# Mutating a nanobody against a DUF3572 protein

The target is a DUF3572 domain-containing protein from Alphaproteobacteria.

Target sequence: MNQELADITALQAVAYLLSDEKRISWLLGETGLSSDELRLSPDNPDILAGILDFLLAHEEILIDFCACNELDPNLLQQIRPFFPGAYQEFHTP

Starting nanobody, numbered sequentially along its chain: QVQLQESGGGLVQPGGSLRLSCAASGSSFEILFMGWYRQVPGKERELVATITGSGRKLFADSARGRFTISRGNAKNTVYLQMNNLKPEDTAVYYCWSLVFSGTFRQTWGQGTQVTVSS

In silico complex, binder last:
Amino acid sequence: MNQELADITALQAVAYLLSDEKRISWLLGETGLSSDELRLSPDNPDILAGILDFLLAHEEILIDFCACNELDPNLLQQIRPFFPGAYQEFHTP
Amino acid sequence: QVQLQESGGGLVQPGGSLRLSCAASGSSFEILFMGWYRQVPGKERELVATITGSGRKLFADSARGRFTISRGNAKNTVYLQMNNLKPEDTAVYYCWSLVFSGTFRQTWGQGTQVTVSS
């Protein structure tokens, strides 16, 4: 596991989400990202972190993304720490 | 509104080289990503290499070290140089781009066959 593989995977996730109008709308509405940020700086590490967090929060599209790209669904959790603001997916209250 | 035209595919012997080119045309578009995917029959399309709007070059593990990607002077053309080709590289290679032209859109070329005979 290395930074380059993490970057490739995260950029594949960007491409997956931005290739469908419904996914774009859901992403922007939930994350608060602007279309300008995605347009101008899609490879910004903070943007990539947000993309990964969105997928990790939505198992059904995470599984579809991984199937479309022949990726192990566990890979996204493994690459998340390579990006800013890493945090565990869940809390035990 | 954006069209992609590939060229450069063909038949090559193992260990050989091919250079693919792709040109984007259309009006009022901004390229965020441009690159290459490939598809072996019965499998999903997989990334080979891409170059971002900022010039970052990314490669799938299968391509790293053997393939290079470059951009033409006009920035609407990309080239994939494929060296040391193996039978496993046999596939239809699609130029792919994610653009902005009022909204985000992905565009695919029609594909070019690359065949590496063993």

All structures and binding outcomes here are computed estimates, and none has been tested by experiment.

## Round 1: K57T

The nanobody's Lys57, in CDR2, makes no lasting contact with the target. Would the K57T variant bind less well than the starting design?

Result: No, it is predicted to bind about as well. Thr57 also stays clear of the target, which probably explains why the swap matters so little. The starting sequence remains the working design.

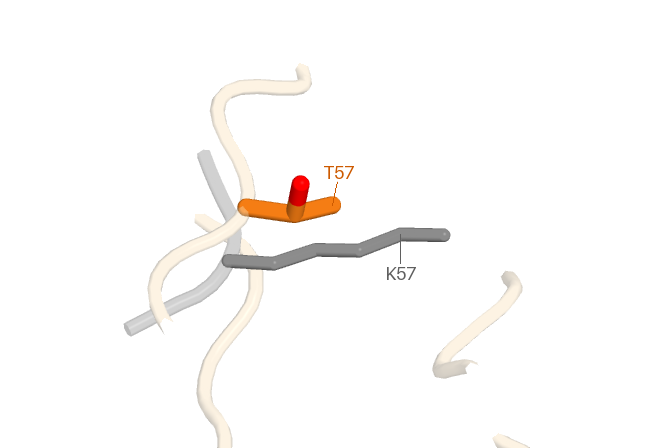
K57T, with the old side chain in gray and the new in orange; target residues would be blue, but none is close enough to draw. Throughout, dashed lines are the polar contacts of just the one model drawn; the text counts only contacts that most of the models share.

## Round 2: E30Y

Glu30, in the nanobody's CDR1, lies against the target's Arg39 and forms a salt bridge with it. Should E30Y be considered a downgrade from the working design?

Result: Yes, a predicted downgrade, so it is not kept. The variant cannot be placed reliably on the target. Tyrosine has no negative charge to pair with the arginine, and the lost salt bridge is the likely cost.

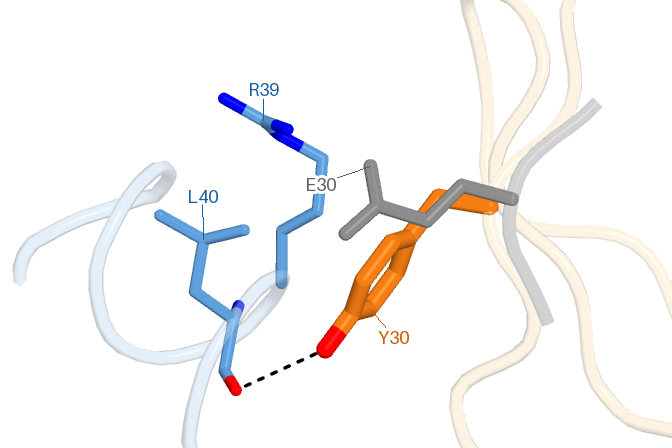
E30Y beside the target's Arg39 and Leu40.

## Round 3: F104S

The nanobody's Phe104, in CDR3, nestles among the target's Leu18, Ile24, Ser35, Leu38 and Arg39. What is the verdict on F104S?

Result: Unfavorable, with weaker predicted binding, and Phe104 stays. No dependable binding pose emerges. A small, polar serine probably leaves this largely hydrophobic patch uncovered.

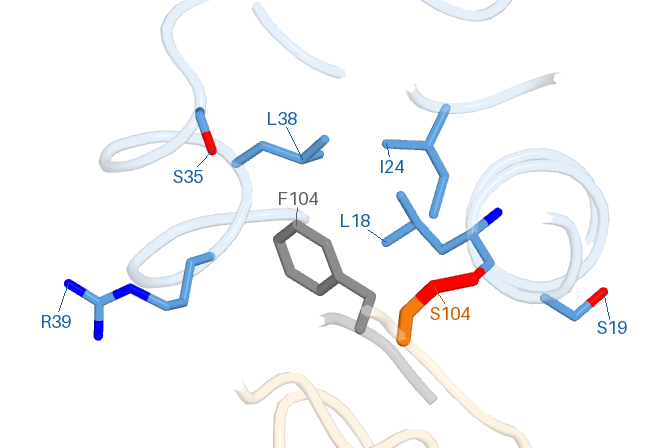
F104S with the target's Leu18, Ser19, Ile24, Ser35, Leu38 and Arg39.

## Round 4: F104A

F104A puts a methyl group in place of the same nanobody ring, which covers the patch around the target's Leu18, Ile24 and Leu38. Should we worry about binding?

Result: Yes, binding is predicted to worsen, and the mutation is dropped. The pose is again uncertain. Alanine is nonpolar yet fares like serine, suggesting that the patch needs bulk as well as hydrophobicity.

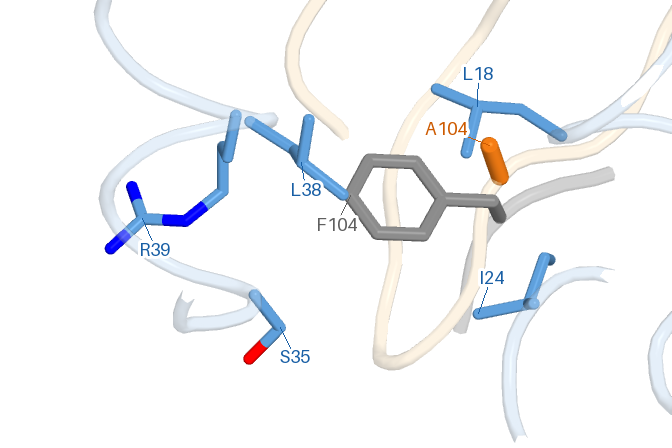
F104A with the target's Leu18, Ile24, Ser35, Leu38 and Arg39.

## Round 5: F59I

Phe59, in the nanobody's CDR2, only grazes the target's Ile8. Would the F59I variant bind less well than the working design?

Result: No, predicted binding is about the same, and the working design is unchanged. Ile59 brushes Ile8 just as lightly. Neither side chain appears to contribute much to the interface.

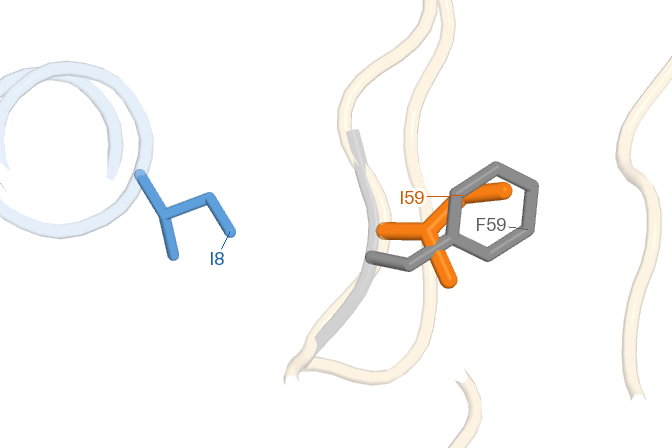
F59I near the target's Ile8.

## Round 6: L98W

The nanobody's Leu98, in CDR3, rests on Leu18 in a target helix. We would like to know whether L98W counts as a downgrade.

Result: Yes, a large predicted downgrade, and it is discarded. The model finds no convincing placement for the variant. Tryptophan's double ring may be too big for the space against this helix.

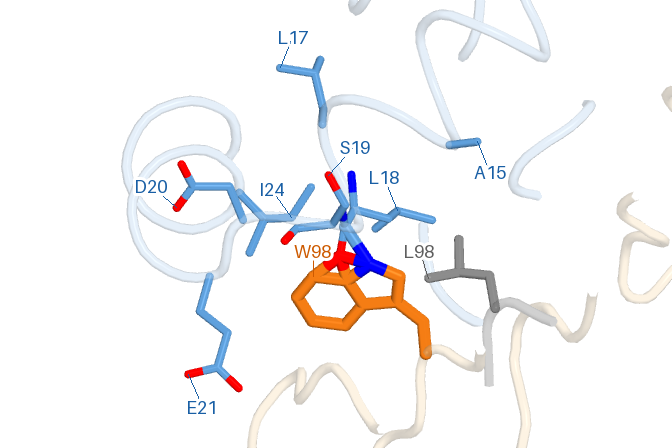
L98W with the target's Ala15, Leu17 through Glu21, and Ile24.

## Round 7: L58F

Leu58, in the nanobody's CDR2, sits against the target's helical residues Ile8 and Leu11. What is the verdict on L58F?

Result: Neutral. Predicted binding is essentially unchanged, so Leu58 stays. Phe58 keeps Leu11 but trades Ile8 for Asp7, while the nanobody's framework Leu47 loses touch with the target's Gln12. The site seems to accept a larger hydrophobic group without rewarding it.

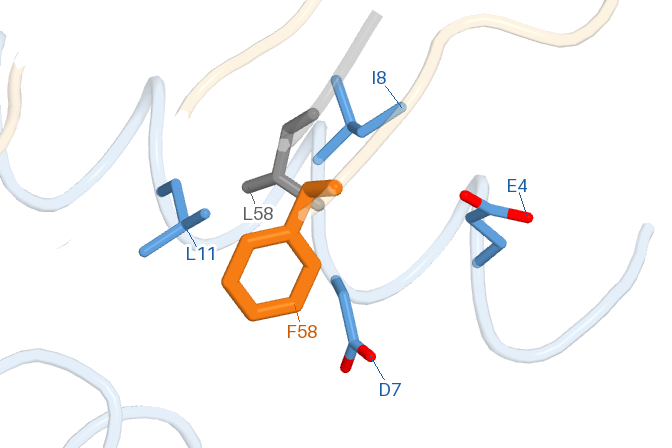
L58F with the target's Glu4, Asp7, Ile8 and Leu11.

## Round 8: F33K

The nanobody's Phe33, in CDR1, lies on the target's Leu11 and Val14. Is there reason to fear that F33K could wreck binding?

Result: Yes, binding is predicted to worsen sharply, and Phe33 is retained. The variant has no trustworthy pose. Lysine would replace a flat hydrophobic ring with a flexible, charged chain, probably a poor match for these nonpolar neighbors.

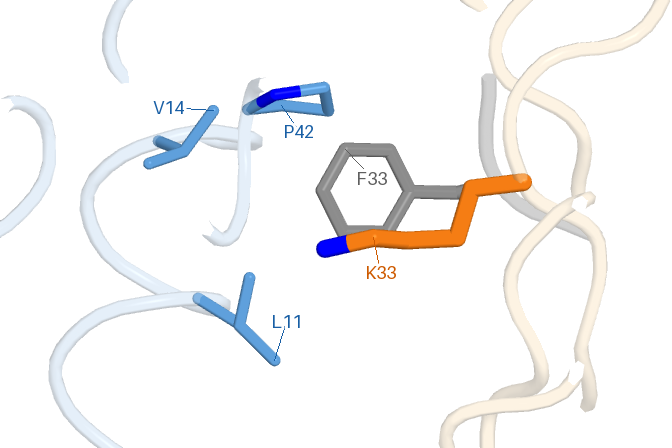
F33K laid onto the earlier design's pose, with the target's Leu11, Val14 and Pro42.

## Round 9: T103R

Thr103, in the nanobody's CDR3, has no consistent partner on the target. Would the T103R variant bind less well than the working design?

Result: No, it is predicted to bind far better, and it becomes the working design. Arg103 lies against Glu21, in a target loop, and forms a salt bridge with it. Arginine's length and positive charge likely let it engage an acidic group that threonine cannot reach.

Other contacts shift too. The nanobody's Leu47 picks up the target's Ile8, and its Leu98 moves off Leu18. Its Glu46 no longer sits near the target's like-charged Glu70, although its Glu44 now does.

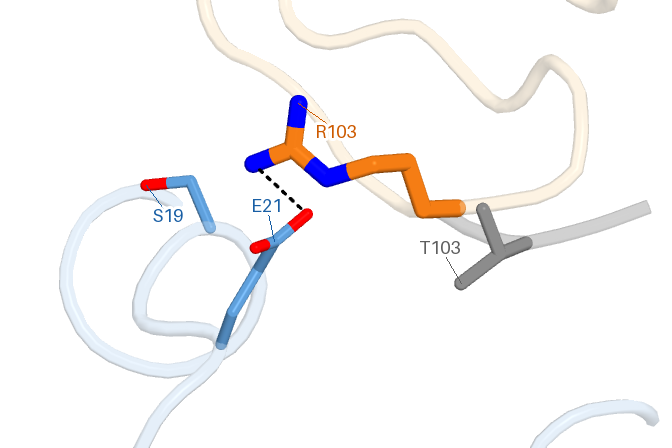
T103R with the target's Ser19 and Glu21.

## Round 10: S54F

Ser54, in the nanobody's CDR2, hydrogen-bonds to Asp43 in a target loop. Should S54F be considered a downgrade from the working design, which now carries Arg103?

Result: Yes, a steep predicted downgrade, so it is set aside. Phe54 presses against the target's Ser41 and Asp43 but cannot supply the hydrogen bond. The nanobody's Arg103 also loses its packing against the target's Glu21, so the bulky ring may disturb the fit well beyond its own site.

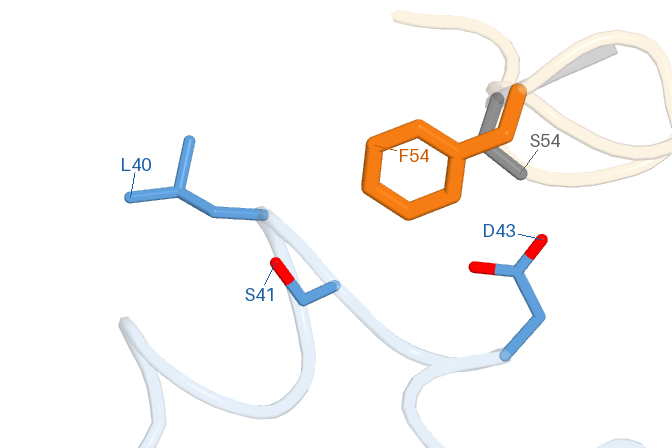
S54F with the target's Leu40, Ser41 and Asp43.

## Round 11: E30W

In the working design, the nanobody's Glu30 still forms its salt bridge with the target's Arg39. What is the verdict on E30W?

Result: Unfavorable, with much weaker predicted binding, and Glu30 stays. How the variant would sit on the target is unclear. Aromatic rings can stack on arginine, but neither tryptophan nor tyrosine seems to make up for the charge pair here.

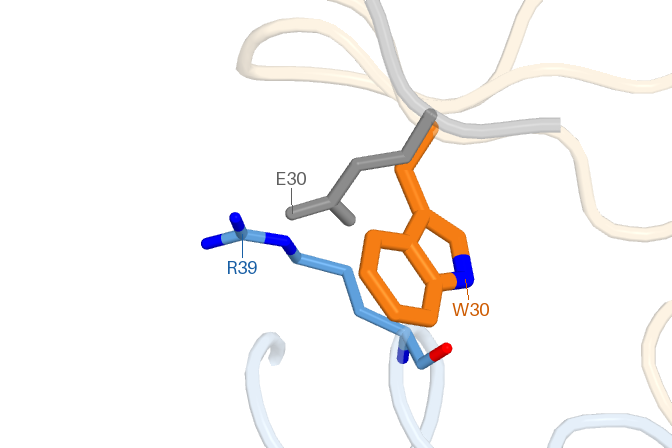
E30W laid onto the earlier design's pose, beside the target's Arg39.

## Round 12: L58V

The nanobody's Leu58 now touches Glu4, Asp7, Ile8 and Leu11 along a target helix. Should we be concerned about shortening it with L58V?

Result: Yes, binding is predicted to weaken, and the mutation is not adopted. Val58 keeps Asp7, Ile8 and Leu11 but loses Glu4. Since phenylalanine is tolerated, the site probably needs a hydrophobic side chain with at least leucine's reach.

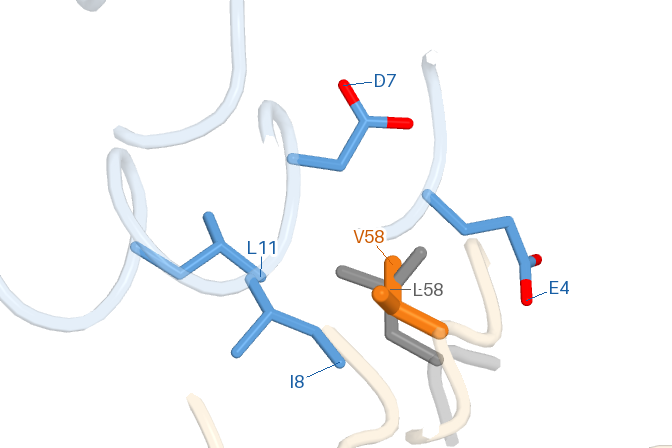
L58V with the target's Glu4, Asp7, Ile8 and Leu11.

## Round 13: F100R

Phe100, in the nanobody's CDR3, leans on the target's Arg39. Would the F100R variant bind less well than the working design?

Result: Yes, far less well by prediction, so Phe100 remains. No reliable complex is modeled. The mutation removes a ring suited to lying against arginine, and it may add repulsion by bringing positive charges together.

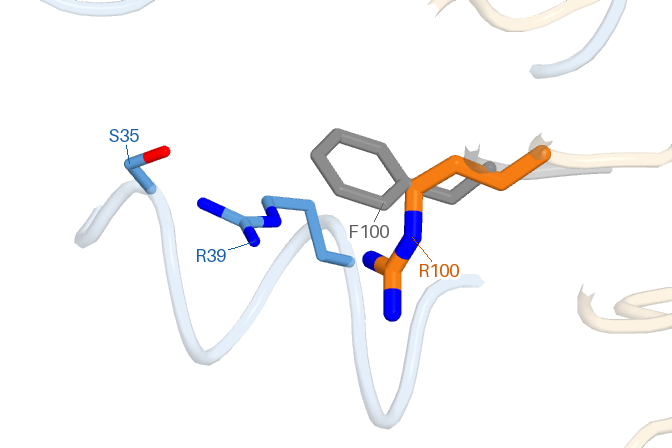
F100R with the target's Ser35 and Arg39.

## Round 14: L98F

In the working design, the nanobody's Leu98 contacts the target's Ala15. We would like to know whether L98F amounts to a downgrade.

Result: No, it is a predicted upgrade, and it joins T103R in the working design. Phe98 spans the target's Val14, Ala15 and Leu18. Elsewhere, the nanobody's Phe33 gains contact with the target's Asp43, while its Gln106 loses a hydrogen bond to the backbone of the target's Ala15.

A single ring seems to fill this hydrophobic stretch better than leucine, without tryptophan's excess bulk. Tryptophan was tried before Arg103 was present, however, so that comparison is imperfect.

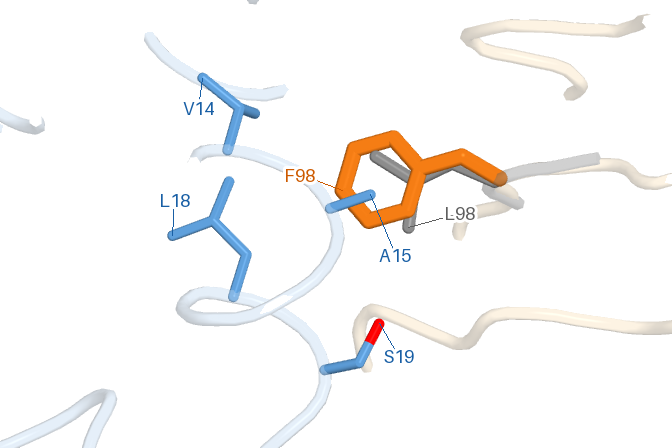
L98F with the target's Val14, Ala15, Leu18 and Ser19.

## Round 15: Q106E

Gln106, in the nanobody's CDR3, rests on the target's Ala15 and makes a backbone hydrogen bond with the target's Ser19. What is the verdict on Q106E?

Result: Unfavorable, with a large drop in predicted binding, and Gln106 is kept. Glu106 only skims Ala15 and Ser19, and the nanobody's Phe98 loses the target's Val14. Glutamate has nearly the same shape as glutamine, so the likely problem is its charge, which is costly to bury against these uncharged residues.

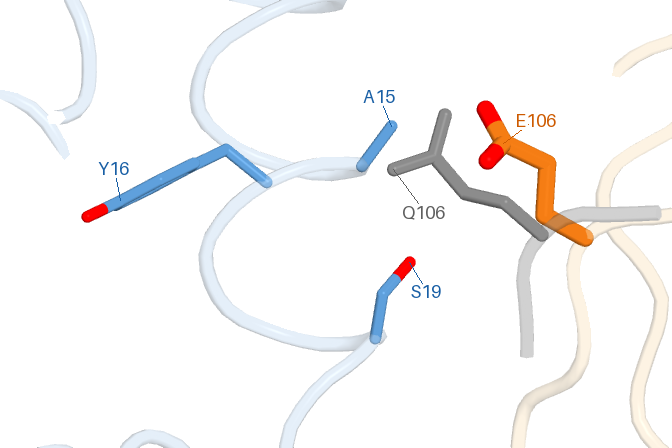
Q106E with the target's Ala15, Tyr16 and Ser19.

## Round 16: F104L

The nanobody's Phe104 now sits among the target's Leu18, Ile24, Leu38 and Arg39. Should we worry that F104L might harm binding?

Result: Yes, binding is predicted to become much weaker, and the mutation is dropped. The model settles on no clear pose. Leucine is hydrophobic and fairly large, yet it falls short as serine and alanine do, suggesting that the patch calls for a broad, flat ring.

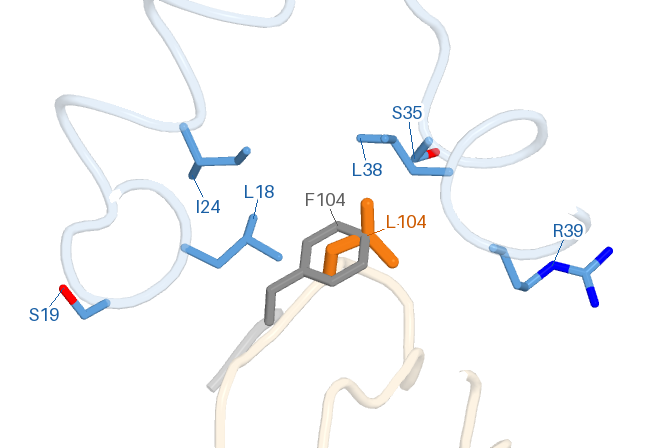
F104L with the target's Leu18, Ser19, Ile24, Ser35, Leu38 and Arg39.

## Round 17: L32R

Leu32, in the nanobody's CDR1, also lies against the target's Arg39. Would the L32R variant bind less well than the working design?

Result: Yes, it is expected to bind far less well, so Leu32 stays. The variant's position on the target is unresolved. Leucine can cover the nonpolar stem of Arg39, whereas another arginine would probably repel its charged tip.

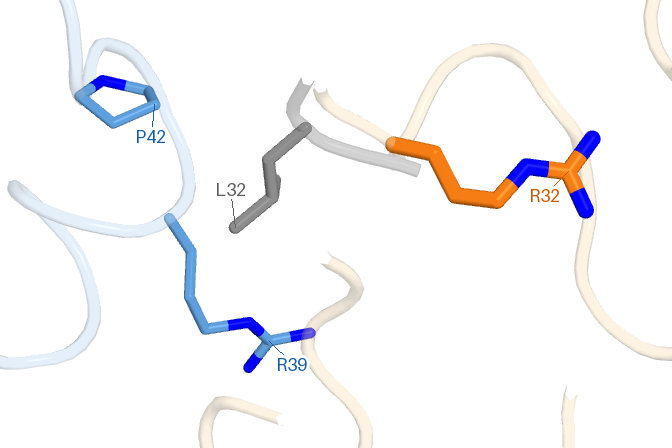
L32R laid onto the earlier design's pose, with the target's Arg39 and Pro42.

## Round 18: L58D

The nanobody's Leu58 still contacts the target's Glu4, Asp7, Ile8 and Leu11. Should L58D be considered a downgrade from the working design?

Result: Yes, a major predicted downgrade, and it is not carried forward. Asp58 touches Glu4 and Ile8 but loses Leu11, and its negative charge sits close to those of Glu4 and Asp7. Repulsion probably compounds the loss of hydrophobic reach already seen with valine.

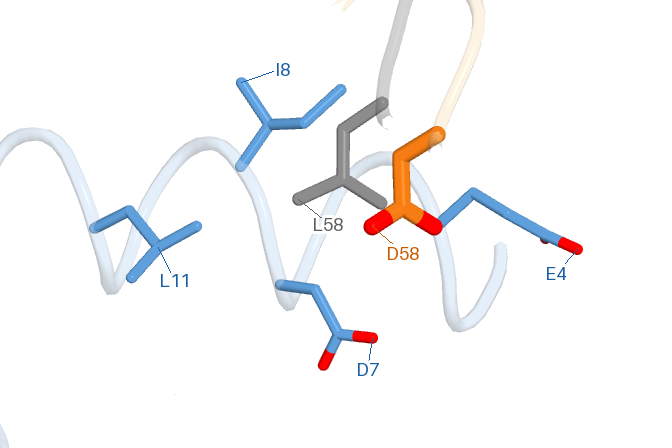
L58D with the target's Glu4, Asp7, Ile8 and Leu11.

## Round 19: F100S

The ring of the nanobody's Phe100 continues to rest against the target's Arg39. What is the verdict on F100S?

Result: Unfavorable, with much weaker predicted binding, so the working design stands. The variant yields no credible pose. Uncharged serine fares poorly just as arginine does, which points to the missing ring as the shared cause.

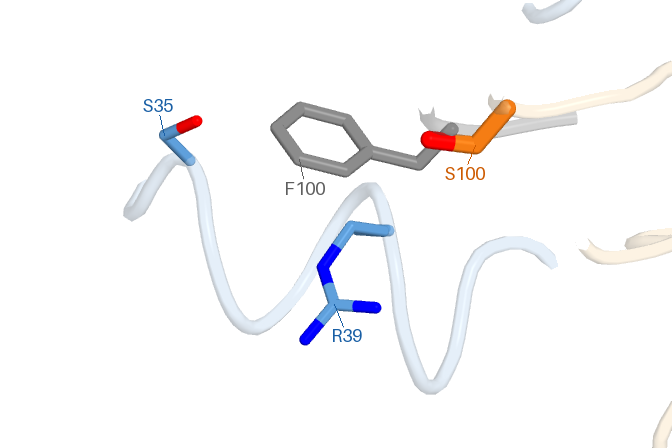
F100S with the target's Ser35 and Arg39.

## The best design and what the target wants

The best design carries T103R and L98F, both in CDR3. It is predicted to bind far better than the starting nanobody, and its interface is modeled with confidence.

Final sequence: QVQLQESGGGLVQPGGSLRLSCAASGSSFEILFMGWYRQVPGKERELVATITGSGRKLFADSARGRFTISRGNAKNTVYLQMNNLKPEDTAVYYCWSFVFSGRFRQTWGQGTQVTVSS

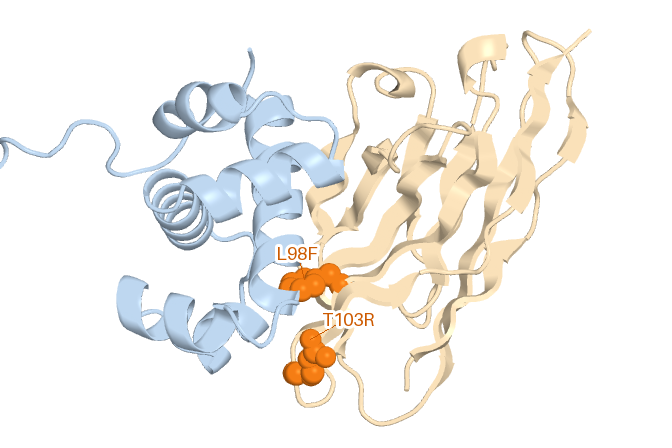
The final complex, with the target in pale blue, the nanobody in pale orange and the side chains that differ from the start as orange spheres.

The predictions favor well-fitted hydrophobic side chains against the target's helices. The nanobody's Phe104 covers the patch around Leu18, Ile24 and Leu38, its Phe98 spans Val14, Ala15 and Leu18, and its Phe33 lies on Leu11 and Val14. Nanobody position 58 does best with leucine or phenylalanine against the target's Leu11.

They also favor complementary partners for the target's charges. The target's Arg39 is met by the nanobody's acidic Glu30 and nonpolar Leu32 and Phe100. The target's Glu21 pairs with Arg103, the source of the largest predicted gain, and its Asp43 suits a small hydrogen-bond donor such as Ser54. The nanobody's Arg56 and Arg64 form modeled salt bridges with the target's Asp7 and Glu4, though neither arginine is tested by mutation. Nanobody positions 57 and 59 tolerate the substitutions tried but gain nothing from them.

On the nanobody, the predictions argue against smaller side chains at 58, 100 and 104, tryptophan at 98, and aromatic rings in place of Glu30 or Ser54. They also disfavor positive charge at 32, 33 and 100, and negative charge at 58 and 106.